Interviewer: The target is a bacterial DUF2442 domain-containing protein: MLRGQLPTSALAKSVAFDDSMMHVTLIDGRVISVPILWFPLLRDATSEQRKKYEIGGGGISLHWEDIDEDISVAGLMAGADMNSL

The starting minibinder is: MSDRERLSELLRRLFRLIREGGDKLAEVLYVLRPILYIYDLATGEYYLEFVGSPEEIRRAVERAERMVEESPLSEEEREVFFEIARIIRRMLQ

Folding the sequences together gives this model.
Amino acid sequence: MLRGQLPTSALAKSVAFDDSMMHVTLIDGRVISVPILWFPLLRDATSEQRKKYEIGGGGISLHWEDIDEDISVAGLMAGADMNSL
Amino acid sequence: MSDRERLSELLRRLFRLIREGGDKLAEVLYVLRPILYIYDLATGEYYLEFVGSPEEIRRAVERAERMVEESPLSEEEREVFFEIARIIRRMLQ
């Protein structure tokens, strides 16, 4: 597996939810798992609202129009913008 | 069992614990945001990726450890967290 630059392989293909975690599948086959609680708009959303997402920019962003949530996939990979959460 | 294999087992347990009502445990993971929890579809293994310098990761782990020590977590939640933290510290060496 080529592990070069995380940003070059950080394009989302799909999103799935279980009771507590959001799982973002990347085009390269990795699945990033983060707690839903981190995203108040998703935390408070119904299962149906959580499933209604759109992938933007060929995988750069995730958008839930019904709840007005936008998540940058690079931001998930950076996790590290500790000031924005 | 190698650290890689043990970590994968621990992460499965961690996610199960969060699913079973581990809201406080999910908050601890918020402190650990510079650490990504990755499932590799090709290998079927969970592993970690670090976003940031080793020092940033060490500080995040320290903050999380203090939070766990002060939180009303179950014995299993504590055990799983501290074992993961120990593995992370070895990965940073």

Where do they meet?

Designer: A binder strand pairs with the target's strand at Val31 and Ser33, while binder helices cover the target's Met21, Pro35 and Trp38. Every structure and binding outcome here is computed, not measured. Each design mutates the parent, the best binder so far.

Interviewer: Where does Tyr30Asn/Tyr39Gln land relative to the parent?

Designer: Below it, in the prediction. Tyr30, on helix 2, lies against the target's Trp38 and Leu85, and Tyr39, on strand 1, against its Val31. With both rings gone, the binder has no reliable placement. Lost packing is a plausible cause, at either position.

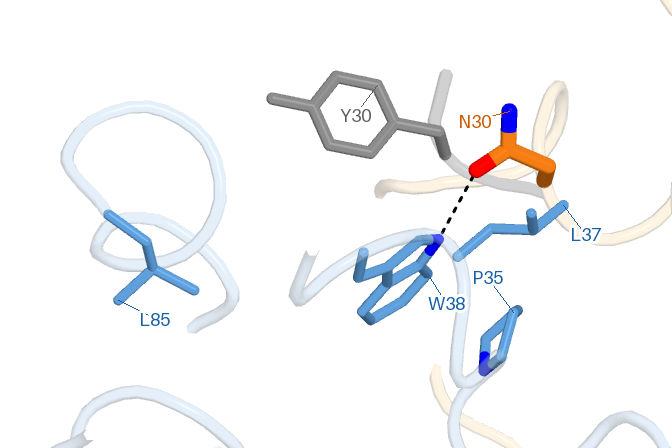
Tyr30Asn near the target's Trp38 and Leu85, with the old side chain gray, the new orange and target residues blue. In every panel, a dashed line is a polar contact in that particular model; the description keeps to bonds found in a majority of the models.

Interviewer: Is Leu41Glu/Phe82Arg worse at binding than the parent?

Designer: No, it is predicted to be equivalent, and the parent stays. In a shifted pose, loop residue 41 still touches the target's Val31 but loses its backbone hydrogen bond to Gly29. Position 82, on helix 4, makes no lasting contact either way.

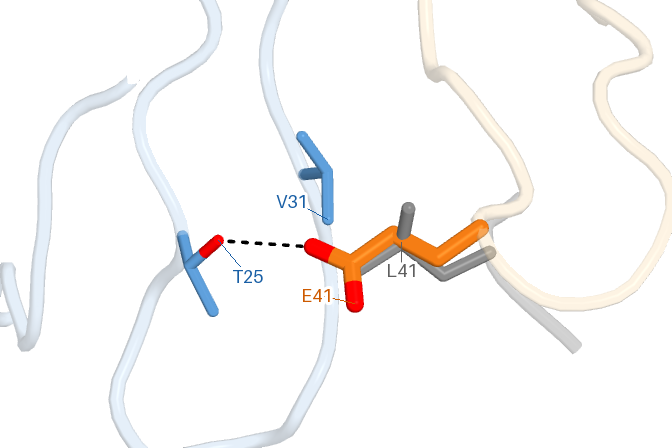
Leu41Glu by the target's Thr25 and Val31, with the old binder overlaid on the new pose.

Interviewer: Does Ile18Asp/Leu29Val strengthen, weaken or preserve binding?

Designer: Weakens it greatly, by this estimate. Ile18, on helix 1, rests on the target's Met21, and Leu29, on helix 2, on its Pro35. The variant finds no convincing pose. A charge and a shorter side chain may both suit these nonpolar surfaces poorly.

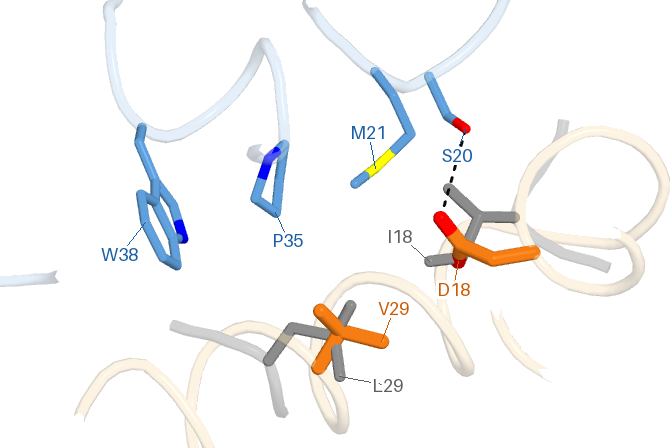
Ile18Asp/Leu29Val near the target's Met21 and Pro35.

Interviewer: Where does Asp23Arg land?

Designer: Below the parent, as modelled, with an uncertain pose. Asp23, on helix 2, only grazes the target's Leu37, so contacts explain little. The reversed charge or added bulk might be responsible.

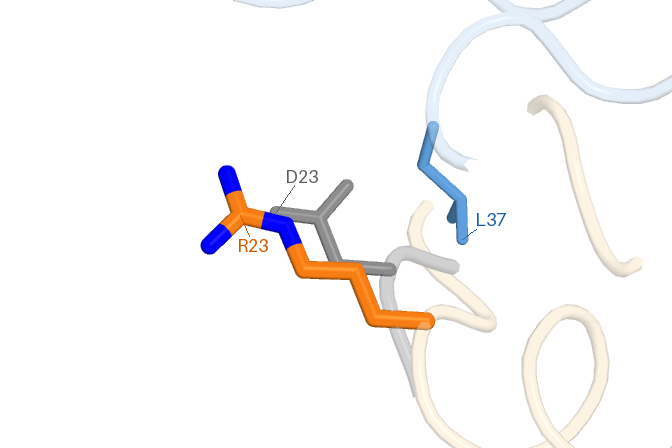
Asp23Arg beside the target's Leu37.

Interviewer: Is Tyr37Phe/Tyr39Glu/Glu77Ala a worse binder?

Designer: No, it is predicted to be better, and becomes the parent. Positions 37 and 39 keep their backbone hydrogen bonds to the target's Ser33 and Val31, while 77, on helix 4, has no steady contact. The pose moves: binder Asp23, Leu29 and Tyr30 reach the target's Ser20, Met21 and Leu37 respectively, and salt bridges to its Asp18 and Arg30 lapse. No single mutation can take the credit.

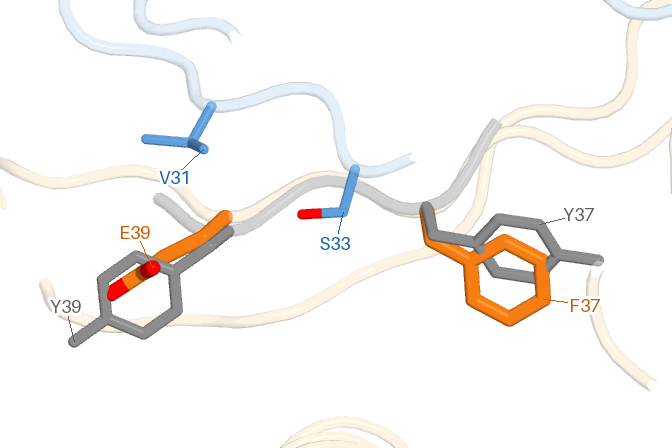
Tyr37Phe and Tyr39Glu along the target's Val31 and Ser33.

Interviewer: What is your estimate for Phe15His/Met91Tyr?

Designer: It weakens predicted binding. Phe15, on helix 1, covers the target's Met21 and Ser33. Histidine keeps Met21 and gains a backbone hydrogen bond to Ser20, but leaves Ser33 as the pose shifts. A more polar ring may fit less well, though position 91, on helix 4 away from the interface, also changes.

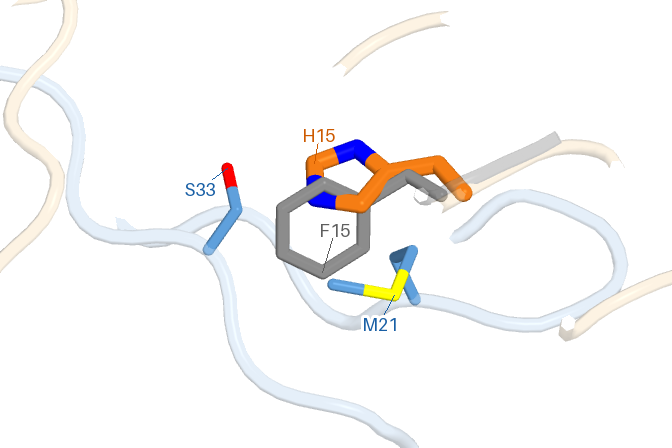
Phe15His by the target's Met21 and Ser33, with the old binder overlaid on the new pose.

Interviewer: Where does Glu39Tyr/Leu41Arg fall?

Designer: Far below the parent, computationally, with no dependable pose. Tyrosine at 39 is compatible with the starting interface, so I suspect the arginine. It replaces a leucine lying on the target's Gly29 and Val31, and brings positive charge near its Arg30.

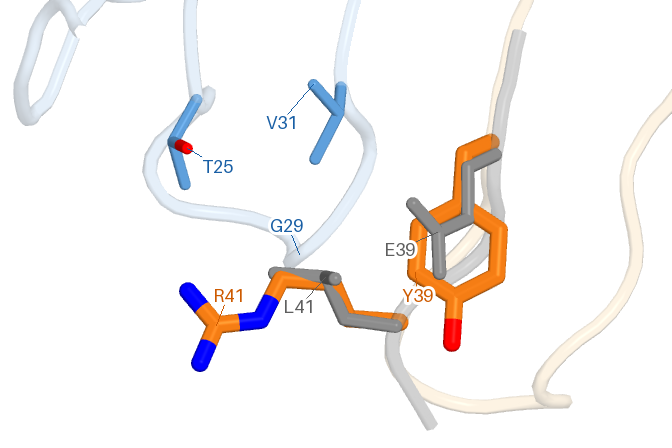
Glu39Tyr/Leu41Arg near the target's Thr25, Gly29 and Val31.

Interviewer: Is Phe37Arg/Glu39Asp/Phe50Tyr worse than the parent?

Designer: Yes, much worse in the model, and its placement is uncertain. Positions 37 and 39 pair with the target's Ser33 and Val31, and aspartate's poor strand propensity could disturb that. Phe50, on strand 2, has no regular target contact, but its replacement could affect the fold.

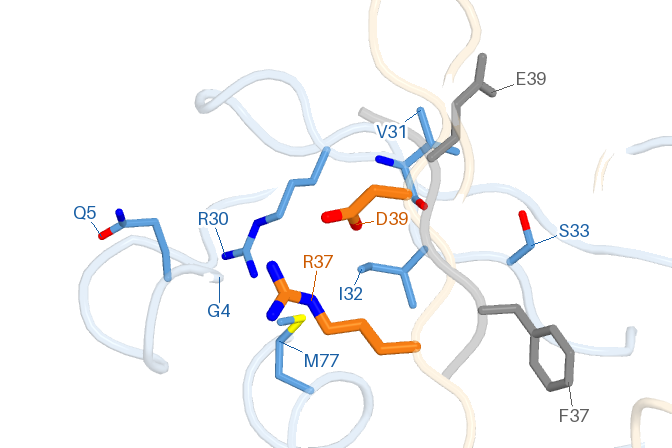
Phe37Arg and Glu39Asp near the target's Val31 and Ser33, overlaid on the earlier pose.

Interviewer: How would Leu29Tyr/Pro34Gly/Met91Phe affect binding?

Designer: It weakens it sharply, by this estimate, leaving no clear pose. Of the three, only Leu29 steadily touches the target in this parent, at Met21. Tyrosine may crowd that spot, and glycine may loosen the loop before strand 1.

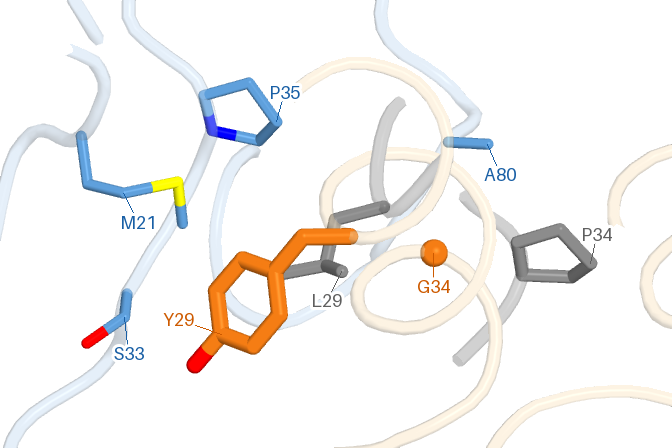
Leu29Tyr and Pro34Gly near the target's Met21 and Pro35, overlaid on the earlier pose.

Interviewer: Where does Val51Ala land?

Designer: Above the parent in predicted binding, so it carries forward. This loop residue touches the target's Ala78 before and after. The contacts don't explain the gain, though a smaller side chain may sit more easily there.

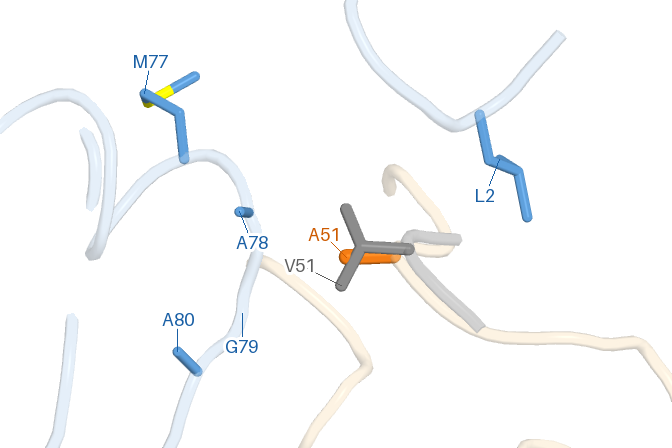
Val51Ala beside the target's Met77 and Ala78.

Interviewer: Does Leu41Phe/Phe50Tyr bind worse?

Designer: Yes, far worse, as predicted, without a settled pose. A rigid ring may not fit where Leu41 meets the target's Gly29 and Val31. But Phe50Tyr also appears in an earlier poor design, so either could be responsible.

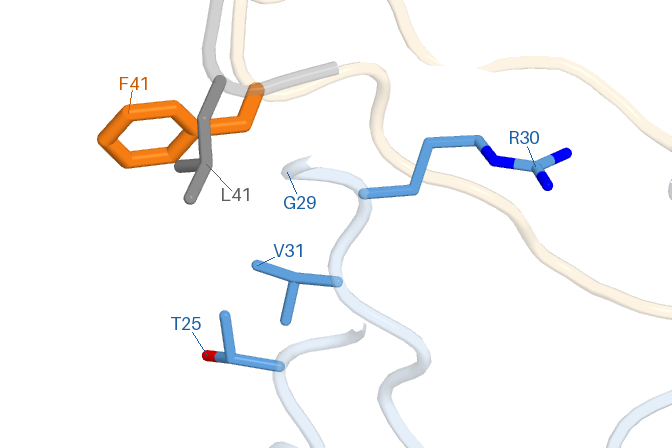
Leu41Phe near the target's Gly29 and Val31.

Interviewer: Does Glu39Lys/Asp40Ser strengthen, weaken or preserve binding?

Designer: Weakens it greatly, by this estimate, and the pose becomes doubtful. Glu39 pairs with the target's Val31, and Asp40 just brushes its Gly29. Removing both acids and adding lysine may be unfavorable near the target's Arg30.

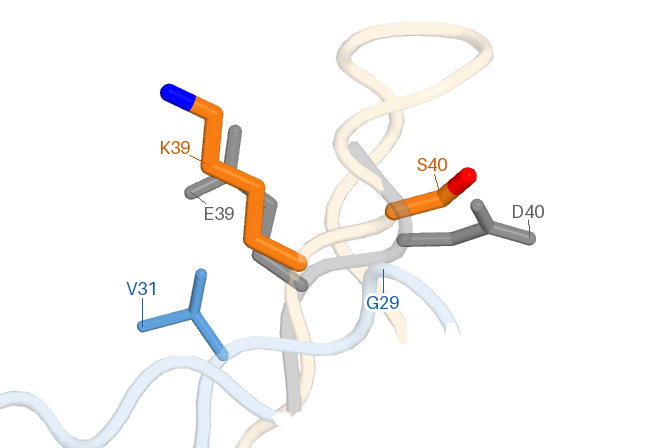
Glu39Lys/Asp40Ser near the target's Gly29 and Val31.

Interviewer: Where does Phe37Pro stand against the parent?

Designer: On par in the prediction, and the parent stays. Proline has no amide hydrogen, and the backbone bonding to the target's Ser33 gives way to faint contact. Helix contacts rearrange, with binder Asp23 reaching the target's Leu37 and Ala26 its Pro35, which may compensate.

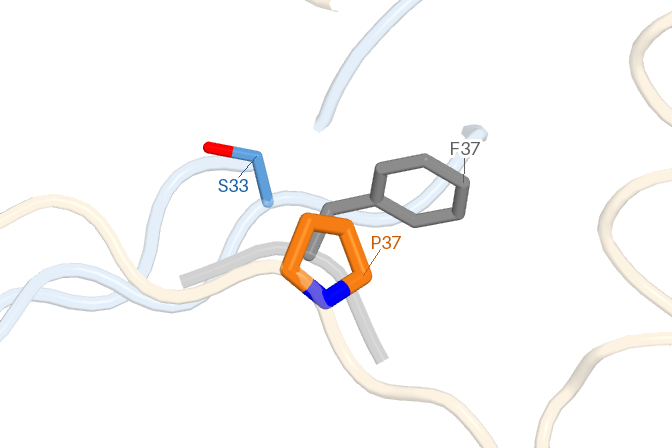
Phe37Pro opposite the target's Ser33.

Interviewer: Is Ile18Val/Arg33Val/Phe50Met worse?

Designer: Yes, it is predicted to be far worse, with no trustworthy placement. Binder Arg33, in a loop, lies on the target's Trp38 and forms a salt bridge with its Asp81. Valine cannot make that bridge. Shortening residue 18 over the target's Met21, or replacing Phe50, could also contribute.

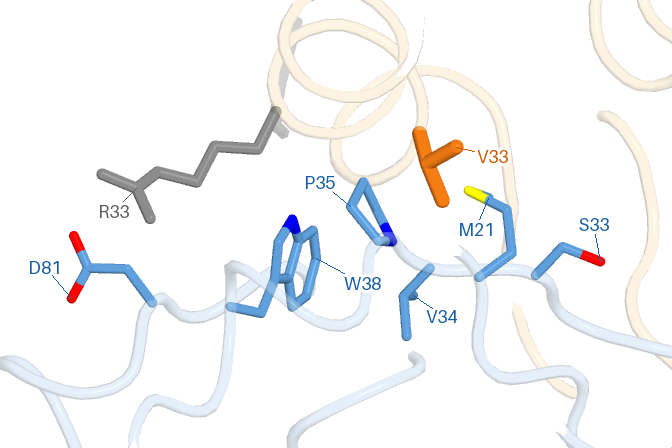
Arg33Val near the target's Trp38 and Asp81, overlaid on the earlier pose.

Interviewer: What do you expect from Ile38Leu/Asp40Asn?

Designer: Stronger binding, by this estimate, making it the new parent. On strand 1, residue 38 keeps the target's Ile32 but leaves its Arg30, and residue 40 still only skims Gly29. The helix contacts rearrange just as with Phe37Pro, which is merely on par, so the source of the gain is unclear.

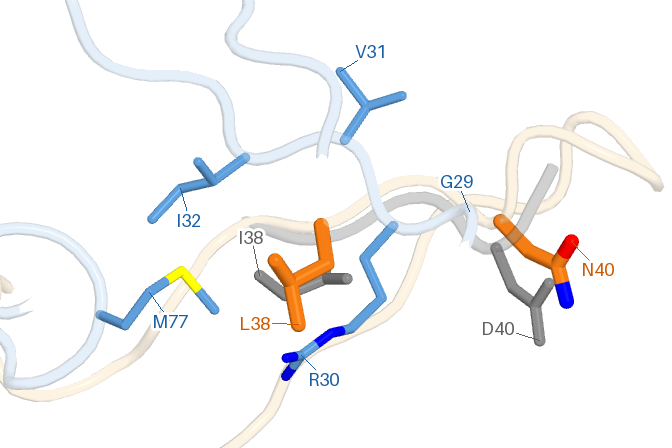
Ile38Leu/Asp40Asn along the target's Gly29, Arg30 and Ile32.

Interviewer: Where does Ile18Leu/Gly52Ala land?

Designer: Above the parent, as modelled, and both mutations are kept. Leu18 still rests on the target's Met21, and binder Arg19 regains its salt bridge to the target's Asp18. Loop residue 52 makes no sustained contact. Leucine may seat helix 1 better, or alanine may stiffen the loop.

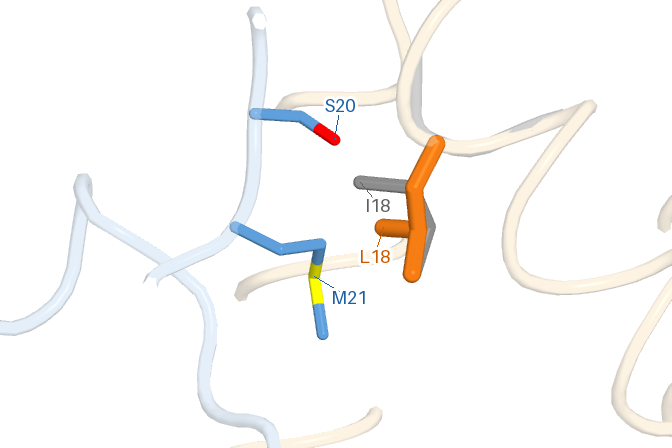
Ile18Leu beside the target's Ser20 and Met21.

Interviewer: Is Leu11Ile/Leu36Pro a worse binder?

Designer: Yes, much worse in the prediction, with no reliable pose. Leu11, on helix 1, has no steady target contact, but Leu36, on strand 1, nestles against the target's Ile32 and Met77. Proline probably sacrifices that packing and distorts the strand.

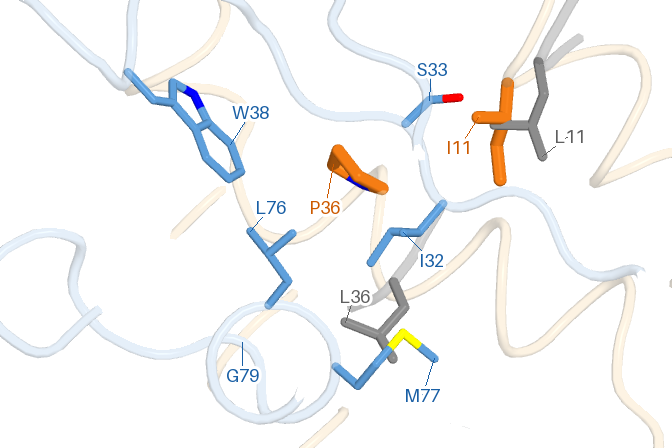
Leu11Ile/Leu36Pro with the target's Ile32 and Met77, overlaid on the earlier pose.

Interviewer: What is your estimate for Leu36Pro/Pro72Ser?

Designer: It greatly weakens predicted binding. The pose shifts, residue 36 leaves the target's Ile32 and Met77, and binder Arg33 loses its salt bridge to the target's Asp81. Loop residue 72 stays off the interface, which again suggests Pro36 is the cause.

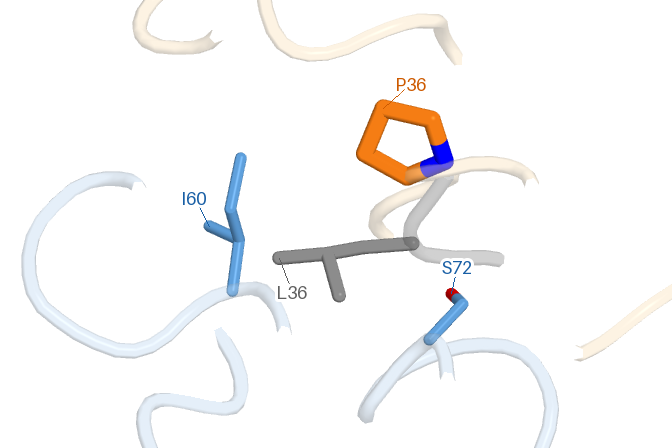
Leu36Pro with the target's Ile60 and Ser72, the old binder overlaid on the new pose.

Interviewer: Where does Asp23Glu/Glu27Met/Leu36Pro fall?

Designer: Far below the parent, computationally, and without a clear pose. On helix 2, Asp23 touches the target's Leu37, while Glu27 has no lasting contact. Leu36Pro is never tested alone, but it is common to three large predicted losses, making it the likeliest cause.

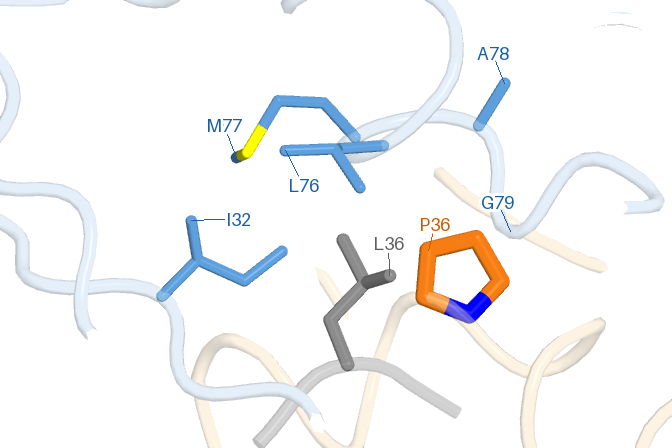
Leu36Pro near the target's Ile32 and Met77, overlaid on the earlier pose.

Interviewer: Which design is best overall?

Designer: The one that adds Ile18Leu/Gly52Ala: MSDRERLSELLRRLFRLLREGGDKLAEVLYVLRPILFLENLATGEYYLEFAASPEEIRRAVERAERMVEESPLSEEAREVFFEIARIIRRMLQ

It also carries Tyr37Phe/Tyr39Glu/Glu77Ala, Val51Ala and Ile38Leu/Asp40Asn. It is predicted to bind far better than the starting design, with a confidently modelled interface.

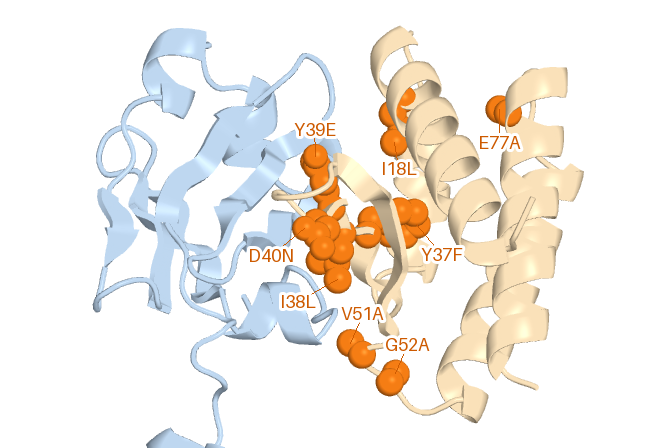
The final complex, with the target pale blue, the binder pale orange and side chains that differ from the start as orange spheres.

Interviewer: So what does this target want from a binder?

Designer: The predictions favor backbone pairing from binder positions 37, 39 and 41 to the target's Ser33, Val31 and Gly29, though the bonds at 37 and 41 can each be lost at little apparent cost. Around that strand, they favor nonpolar packing: leucines at 36 and 38 on the target's Ile32, with 36 also reaching Met77, and a small alanine at 51 against its Ala78.

On the helices, they favor Phe15 and Leu18 over the target's Met21, Ala26 and Leu29 on its Pro35, and Tyr30 on its Trp38. Binder Arg19, Arg33 and Glu49 complement the target's Asp18, Asp81 and Arg30 respectively.

They disfavor proline at 36 and arginine at 23. More tentatively, because these mutations come in combinations, they argue against positive charge at 39 or 41, a ring at 41, replacing Phe50, and smaller or more polar side chains over the target's Met21 and Trp38.